Fitting a helical minibinder to DndE

How does a small protein grip a surface that is mostly greasy but broken up by polar and charged groups? Covering hydrocarbon is usually favorable, while covering a polar group costs energy unless a partner replaces the water it loses. That is the problem posed by this largely helical site on the DNA sulfur modification protein DndE. All structures and binding effects described here are computed, and none is measured.

The target sequence is: MHLNKIKLTKDASDRLKQLKARTGLTPNILSRIGFCMSLSDPAIPDPGEYPEEDREFNRYTLLGEWDALYVAMLRQRMLNDELPDDAVEVDYFRAHLNRGVIALSRQVKSIADLASLAIT

The starting binder, 66 residues in three helices, is: MEDLDKKLEKIKRKLAEKIEEYEKSEDEGGDEKIQEELGEIIETVFFLLVAPNFDEKVFEEFEKKI

Here is the predicted structure of the unmutated complex.
């Protein structure tokens, strides 16, 4: 299933606002960074923990020129997780996006913190 | 292998330079282009941290952006 819109939980949406205020970066860039952070977490995210509640991304605007890369990364992660054949790609994209934003919000209080995470 | 190591080192140096530029630009009210560039550099470094877990298809897409 191929959807053009992805919604966050209310909690993740609020955290994303806080991250923008703390760092000055756009929500699209922050969300993509968070997605990558979630991919580095070996635990398989559960889409059931991340209901569609609040902030909605247009997929084209969220991913822009990076669309093919993020789709490829998601597919590879799902294969590595050995998910069943009926696993829905958009559900796991949303799960990684939400989990990543939450994790980023917990660790980042300023753009300097964000840069420190990228170096280590 | 050598190309990836070079790219990582180049990105690390560029990141340090962009952070210094960002801190200095705060007196000038911040440049939206500098902030966007810094964000994309940080995003690329996060990708490089997880890159060893991916196959050639992912690297092909990544190389288009590097």
């Amino acid at each position: 299933m191929h959807l053009n819109k992805i919604k966050l939980t209310k909690d993740a949406s609020d955290r994303l606002k806080q991250l923008k205020a703390r760092t000055g970066l756009t929500p699209n860039i922050l969300s993509r960074i968070g997605f990558c952070m979630s991919l580095s977490d070996p635990a398989i995210p559960d889409p059931g923990e991340y209901p569609e509640e609040d902030r909605e991304f247009n997929r084209y605007t969220l991913l822009g020129e990076w669309d093919a890369l993020y789709v490829a990364m998601l597919r590879q992660r799902m294969l590595n997780d050995e998910l069943p054949d009926d696993a829905v790609e958009v559900d796991y994209f949303r799960a990684h996006l939400n989990r990543g934003v939450i994790a980023l919000s917990r660790q980042v209080k300023s753009i300097a913190d964000l840069a420190s995470l990228a170096i280590t | 292998m050598e190309d990836l190591d070079k790219k990582l080192e180049k990105i690390k140096r560029k990141l340090a330079e962009k952070i210094e530029e960002y801190e200095k630009s705060e007196d000038e009210g911040g440049d939206e282009k500098i902030q966007e560039e810094l964000g994309e550099i940080i995003e690329t470094v996060f990708f490089l941290l997880v890159a060893p877990n991916f196959d050639e298809k992912v690297f092909e897409e990544f190389e288009k952006k590097i």

The binder's second helix runs across target I33, L114 and A118 and passes the polar R32 and Y70. Its first helix meets target I111, A115 and I119, and its third lies by target L69. Each mutant is compared with the template, meaning the best design so far. Mutations always refer to the binder.

Problem: Binder F54, in the loop after the second helix, rests against target M73 and Q76. Should the F54->L mutant be considered a downgrade from the template?

Solution: No, it is predicted to be essentially a lateral move, and the template stays. Leucine keeps M73 but lets go of Q76, while binder F46 loses target L114. A smaller hydrophobic side chain seems sufficient here.

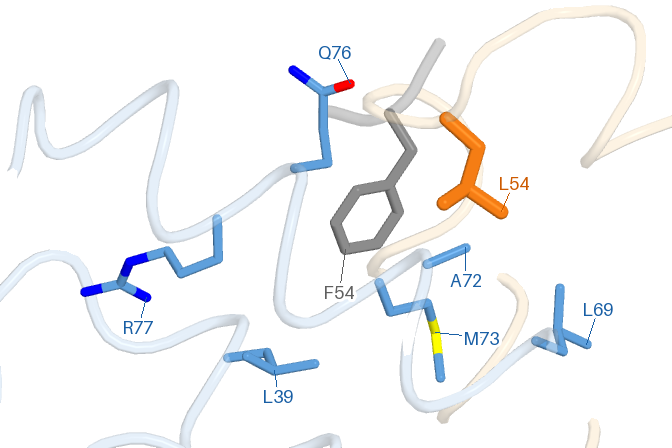
F54->L near target M73 and Q76, with the old side chain in gray, the new one in orange and target residues in blue. Dashes in these pictures mark polar contacts in a single prediction; some don't hold up in repeat predictions, and the text doesn't count them.

Problem: Binder E43, on the second helix, lies against target R32 and I33, forming a salt bridge with R32 and a hydrogen bond to target Y70. Does E43->D, together with F54->Y at the loop position beside target M73 and Q76, leave binding unchanged?

Solution: No, predicted binding goes down, and the pair is dropped. The mutant cannot be placed reliably on the target. Aspartate keeps the charge but may be too short for the same bonds, although the tyrosine could equally be responsible.

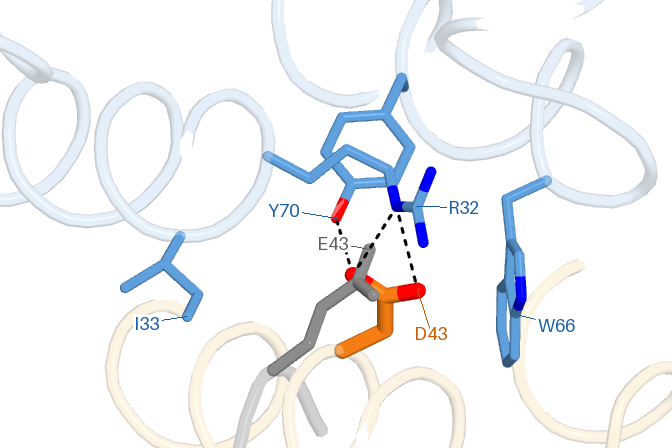
E43->D beside target R32, I33 and Y70.

Problem: E43->Y, on its own, puts an aromatic ring in place of the glutamate that bonds to target R32 and Y70. Does this mutant gain or lose affinity?

Solution: It is predicted to lose affinity and is set aside. No trustworthy bound arrangement emerges. Tyrosine can form hydrogen bonds, but its bulky ring probably holds the hydroxyl in the wrong place for these partners.

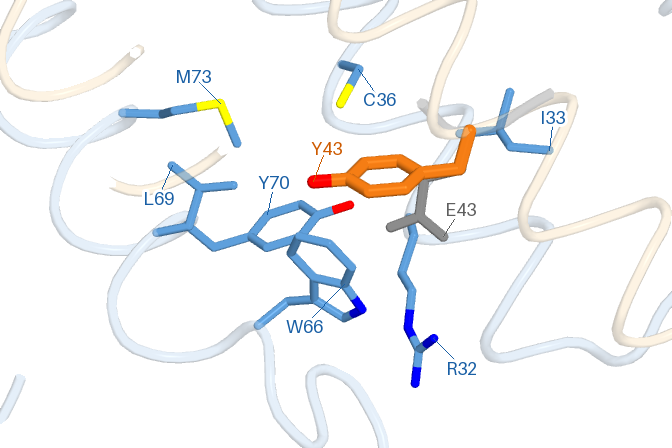
E43->Y among target R32, I33, W66 and Y70.

Problem: Binder E36, early in the second helix, only grazes target I29. How does E36->R alter the interaction?

Solution: The modelled interaction is enhanced, and this mutant becomes the template. Arginine also just grazes I29, so the contacts do not explain the gain. The charge reversal might improve longer-range electrostatics or steady the binder's own helix.

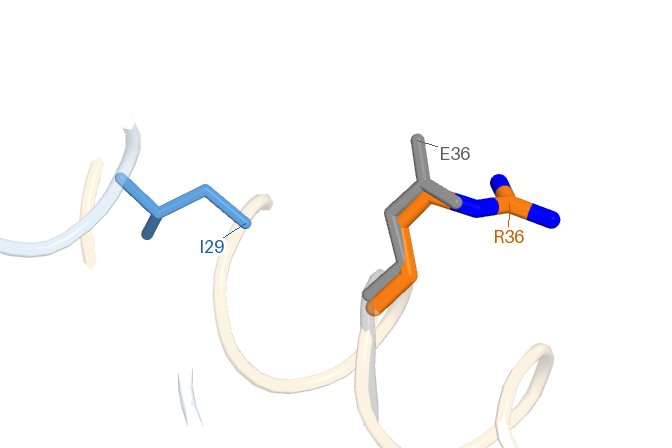
E36->R next to target I29.

Problem: Besides bonding to target R32 and Y70, binder E43 touches the hydrophobic target I33. Would E43->I make the binder better?

Solution: Probably not; it looks far worse in the prediction and is discarded. Its position on the target becomes uncertain. Isoleucine offers hydrocarbon to I33 but no bonds to R32 or Y70, which likely makes those polar groups costly to cover.

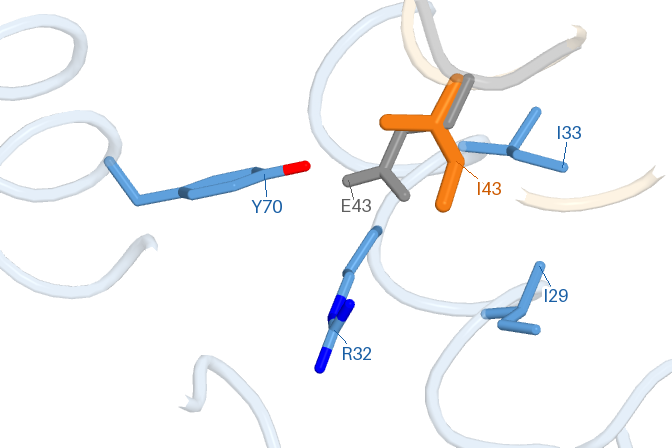
E43->I near target R32, I33 and Y70.

Problem: Binder F59, on the third helix, leans on target M73 in the current template. True or false: the F59->W mutant binds less tightly.

Solution: True, it is predicted to bind less tightly, so F59 stays. Tryptophan makes no consistent contact with the target. The larger ring may not fit where phenylalanine sits against the methionine.

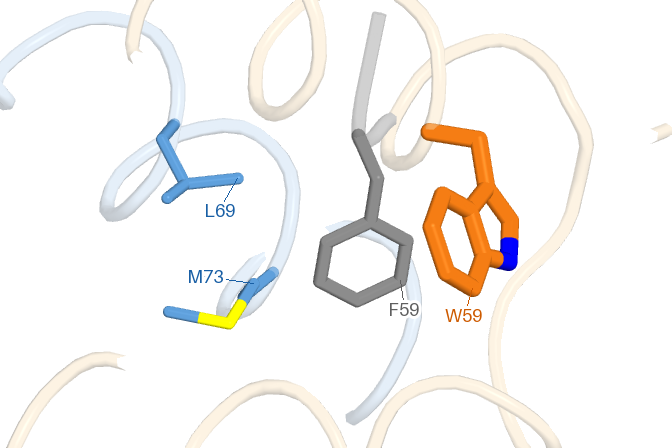
F59->W near target L69 and M73.

Problem: E43->N replaces the charged partner of target R32 and Y70 with a shorter, neutral amide. Is this a downgrade from the template?

Solution: No, the computed result is about level, and the template keeps E43. Asparagine hydrogen bonds to both R32 and Y70 and still touches I33. Binder E40 now forms a salt bridge with R32 and contacts target I29, and binder F54 picks up target L39. Position 43 apparently need not be charged, at least when its hydrogen bonds survive and a neighbor can pair with the arginine.

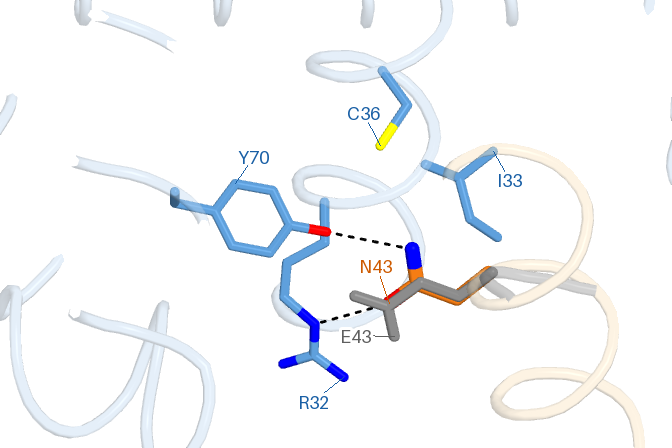
E43->N with target R32, I33 and Y70.

Problem: Binder L49, late in the second helix, brushes target A118, while binder F54 sits on target M73 and Q76. Do L49->V and F54->Y together leave binding unchanged?

Solution: No, binding is expected to go down, and neither is kept. Valine brushes target S40 instead of A118, and tyrosine retains both of the old ring's contacts. These small shifts do not explain the loss. Both mutants containing Y54 fare worse, but each carries another mutation, so the blame cannot be assigned.

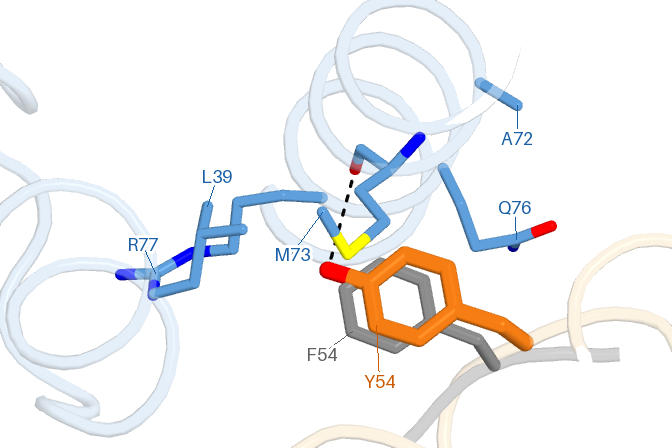
F54->Y beside target M73 and Q76.

Problem: Binder L38, on the second helix, sits against target I111. Does the L38->F mutant gain or lose affinity?

Solution: It loses a great deal of predicted affinity, so the template stands. The modelled binder finds no dependable seat. Both side chains are hydrophobic, which points to shape: a broad, rigid ring may be too much for the space beside I111.

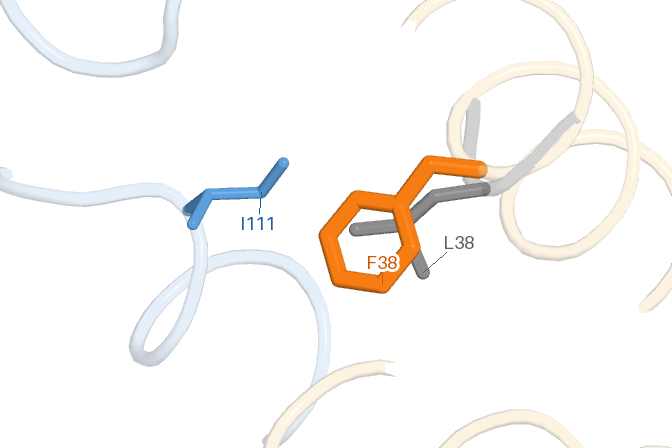
L38->F against target I111.

Problem: E43->M swaps the glutamate bonded to target R32 and Y70 for a flexible, nonpolar side chain of similar length. How does it alter the interaction?

Solution: The predicted interaction is greatly diminished, and the mutant is dropped. The binding geometry is left unresolved. Set beside the tolerated asparagine, this suggests that suitable hydrogen bonding matters more here than matching glutamate's length.

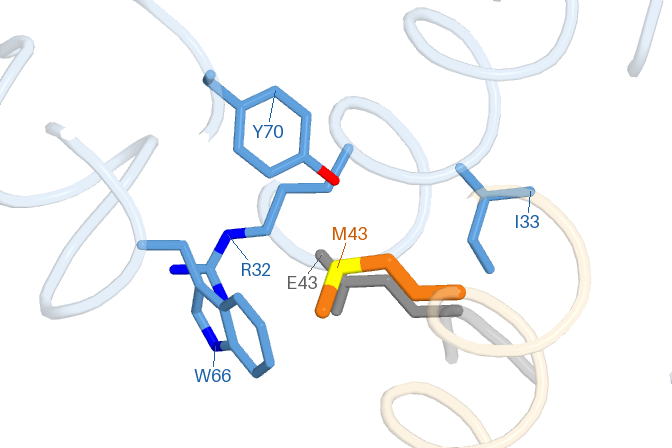
E43->M among target R32, I33 and Y70.

Problem: Binder F47, one helical turn past E43, contacts target C36, Y70 and M73. Would F47->Y make the binder better?

Solution: Probably not; the prediction looks worse, and the template is unchanged. No convincing complex appears. The added hydroxyl lengthens an already large, rigid side chain, and it may crowd the target or end up without a partner.

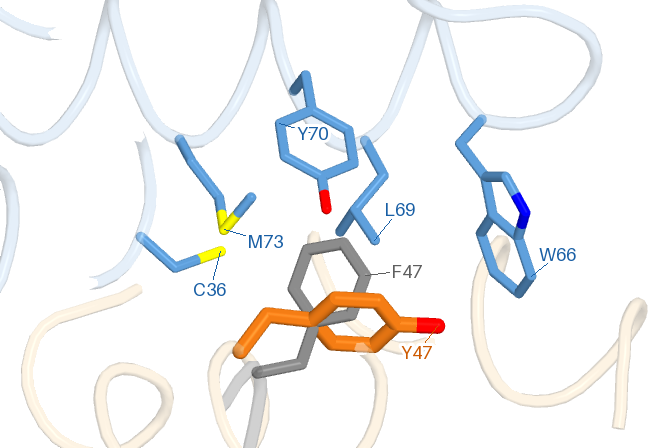
F47->Y near target C36, Y70 and M73.

Problem: Binder G39, on the second helix, makes only glancing contact with target L25, I29 and I33. True or false: the G39->F mutant binds less tightly than the template.

Solution: True, and by a wide predicted margin, so glycine stays. The mutant has no well-defined placement. Those hydrophobic neighbors might look like a pocket to fill, but the helix probably passes too close to admit a ring.

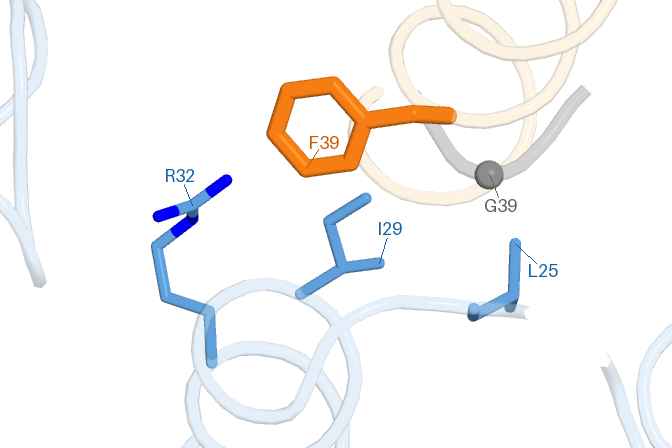
G39->F facing target L25, I29 and R32.

Problem: Binder K12, on the first helix, lies against target I119 and hydrogen bonds to its backbone. Binder D55, at the start of the third helix, makes a backbone hydrogen bond with target Q76. Is the mutant with K12->D and D55->E a downgrade?

Solution: Yes, it is a large predicted downgrade and is not kept. How it would dock is unclear. Aspartate lacks lysine's reach and its hydrogen bond donor, and may be repelled by the target's nearby C-terminus. Lengthening residue 55 could also disturb the start of its helix, and the two effects cannot be separated.

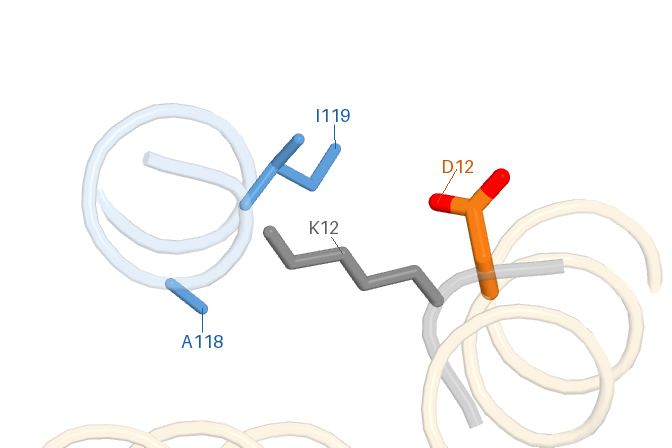
K12->D near target A118 and I119.

Problem: Binder F46, on the second helix, nestles among target I33, L114, L117 and A118. Does F46->V leave binding unchanged?

Solution: No, modelled binding goes down, and F46 is retained. The complex is no longer predicted with confidence. Valine is probably too short to fill this hydrophobic hollow, and it is also less comfortable in a helix.

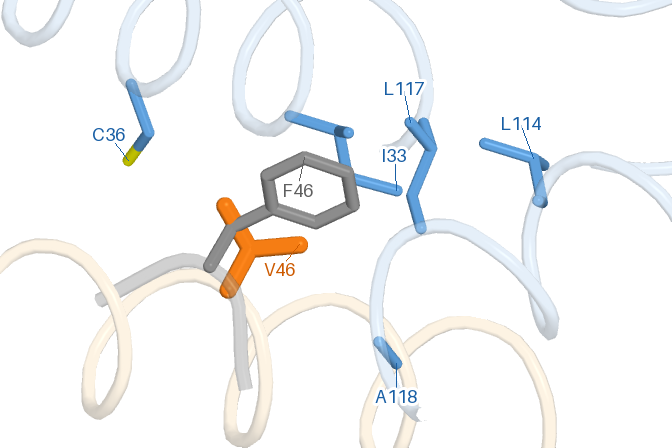
F46->V among target I33, L114, L117 and A118.

Problem: Binder L38 touches target I111, and binder E61, on the third helix, rests on target L69. Does the mutant with L38->I and E61->Q gain or lose affinity?

Solution: It gains predicted affinity and becomes the template. Isoleucine keeps I111, while glutamine only skims L69. Binder L15 gains target A115 and binder Q35 gains I111, though binder F46 loses target L114. A compact side chain at 38 may let the helices settle differently, and removing a charge near target E65 may ease repulsion. Neither mutation is tested alone, so the credit belongs to the pair.

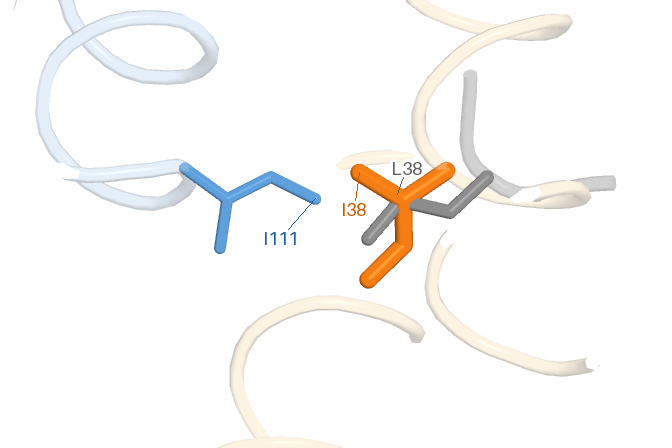
L38->I beside target I111.

Problem: In this template, binder F47 lies against target C36, L69 and M73. How does F47->Q alter the interaction?

Solution: The predicted interaction is greatly enhanced, and the mutant becomes the template. Glutamine fits against target W66, L69 and Y70 and hydrogen bonds to Y70. Binder I42 gains target A118, binder V50 trades target S40 for C36 and L39, and binder F54 leaves target M73 and Q76. Unlike tyrosine, glutamine is slim and flexible, which probably lets it bring a polar group to Y70 while making room for the helix to reseat.

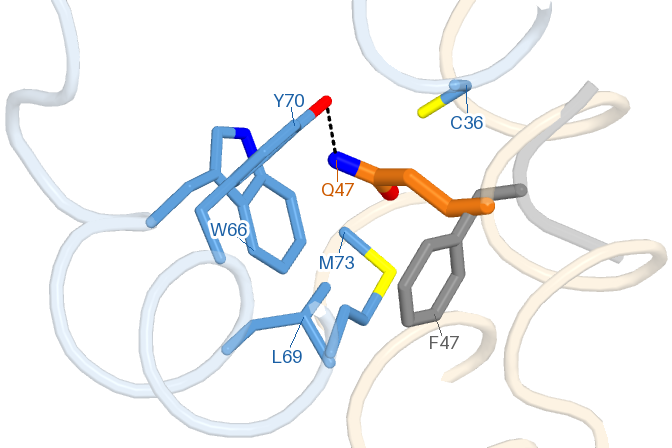
F47->Q among target W66, L69 and Y70.

That mutant is the best design overall. It carries E36->R, L38->I, F47->Q and E61->Q, has a confidently modelled interface, and is predicted to bind far better than the start.

Its sequence is: MEDLDKKLEKIKRKLAEKIEEYEKSEDEGGDEKIQREIGEIIETVFQLLVAPNFDEKVFEQFEKKI

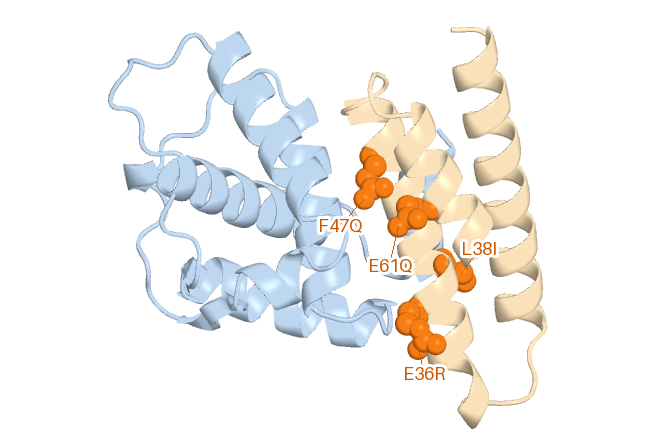
The final complex, with the target in pale blue, the binder in pale orange and the side chains that differ from the start as orange spheres.

What does DndE want from a binder? The predictions favor a second helix that matches the site's mixed chemistry. A large hydrophobic side chain at binder 46 fills the hollow by target I33, L117 and A118, flanked by binder I42, V45 and V50. Binder 43 needs a well-placed polar group, glutamate or asparagine, for target R32 and Y70, and glutamine at binder 47 also bonds to Y70. Leucine or isoleucine at binder 38 covers target I111, with glycine kept at 39.

Around that core, binder K12, L15, I19 and Y22 hold the target's stretch from I111 to I119, and binder K65 pairs with target E65. Arginine is favored at binder 36, for unclear reasons, and phenylalanine or leucine serves at 54. The predictions argue against nonpolar or aromatic side chains at binder 43, phenylalanine at 38 or 39, tyrosine at 47, tryptophan at 59, and shrinking 46 to valine.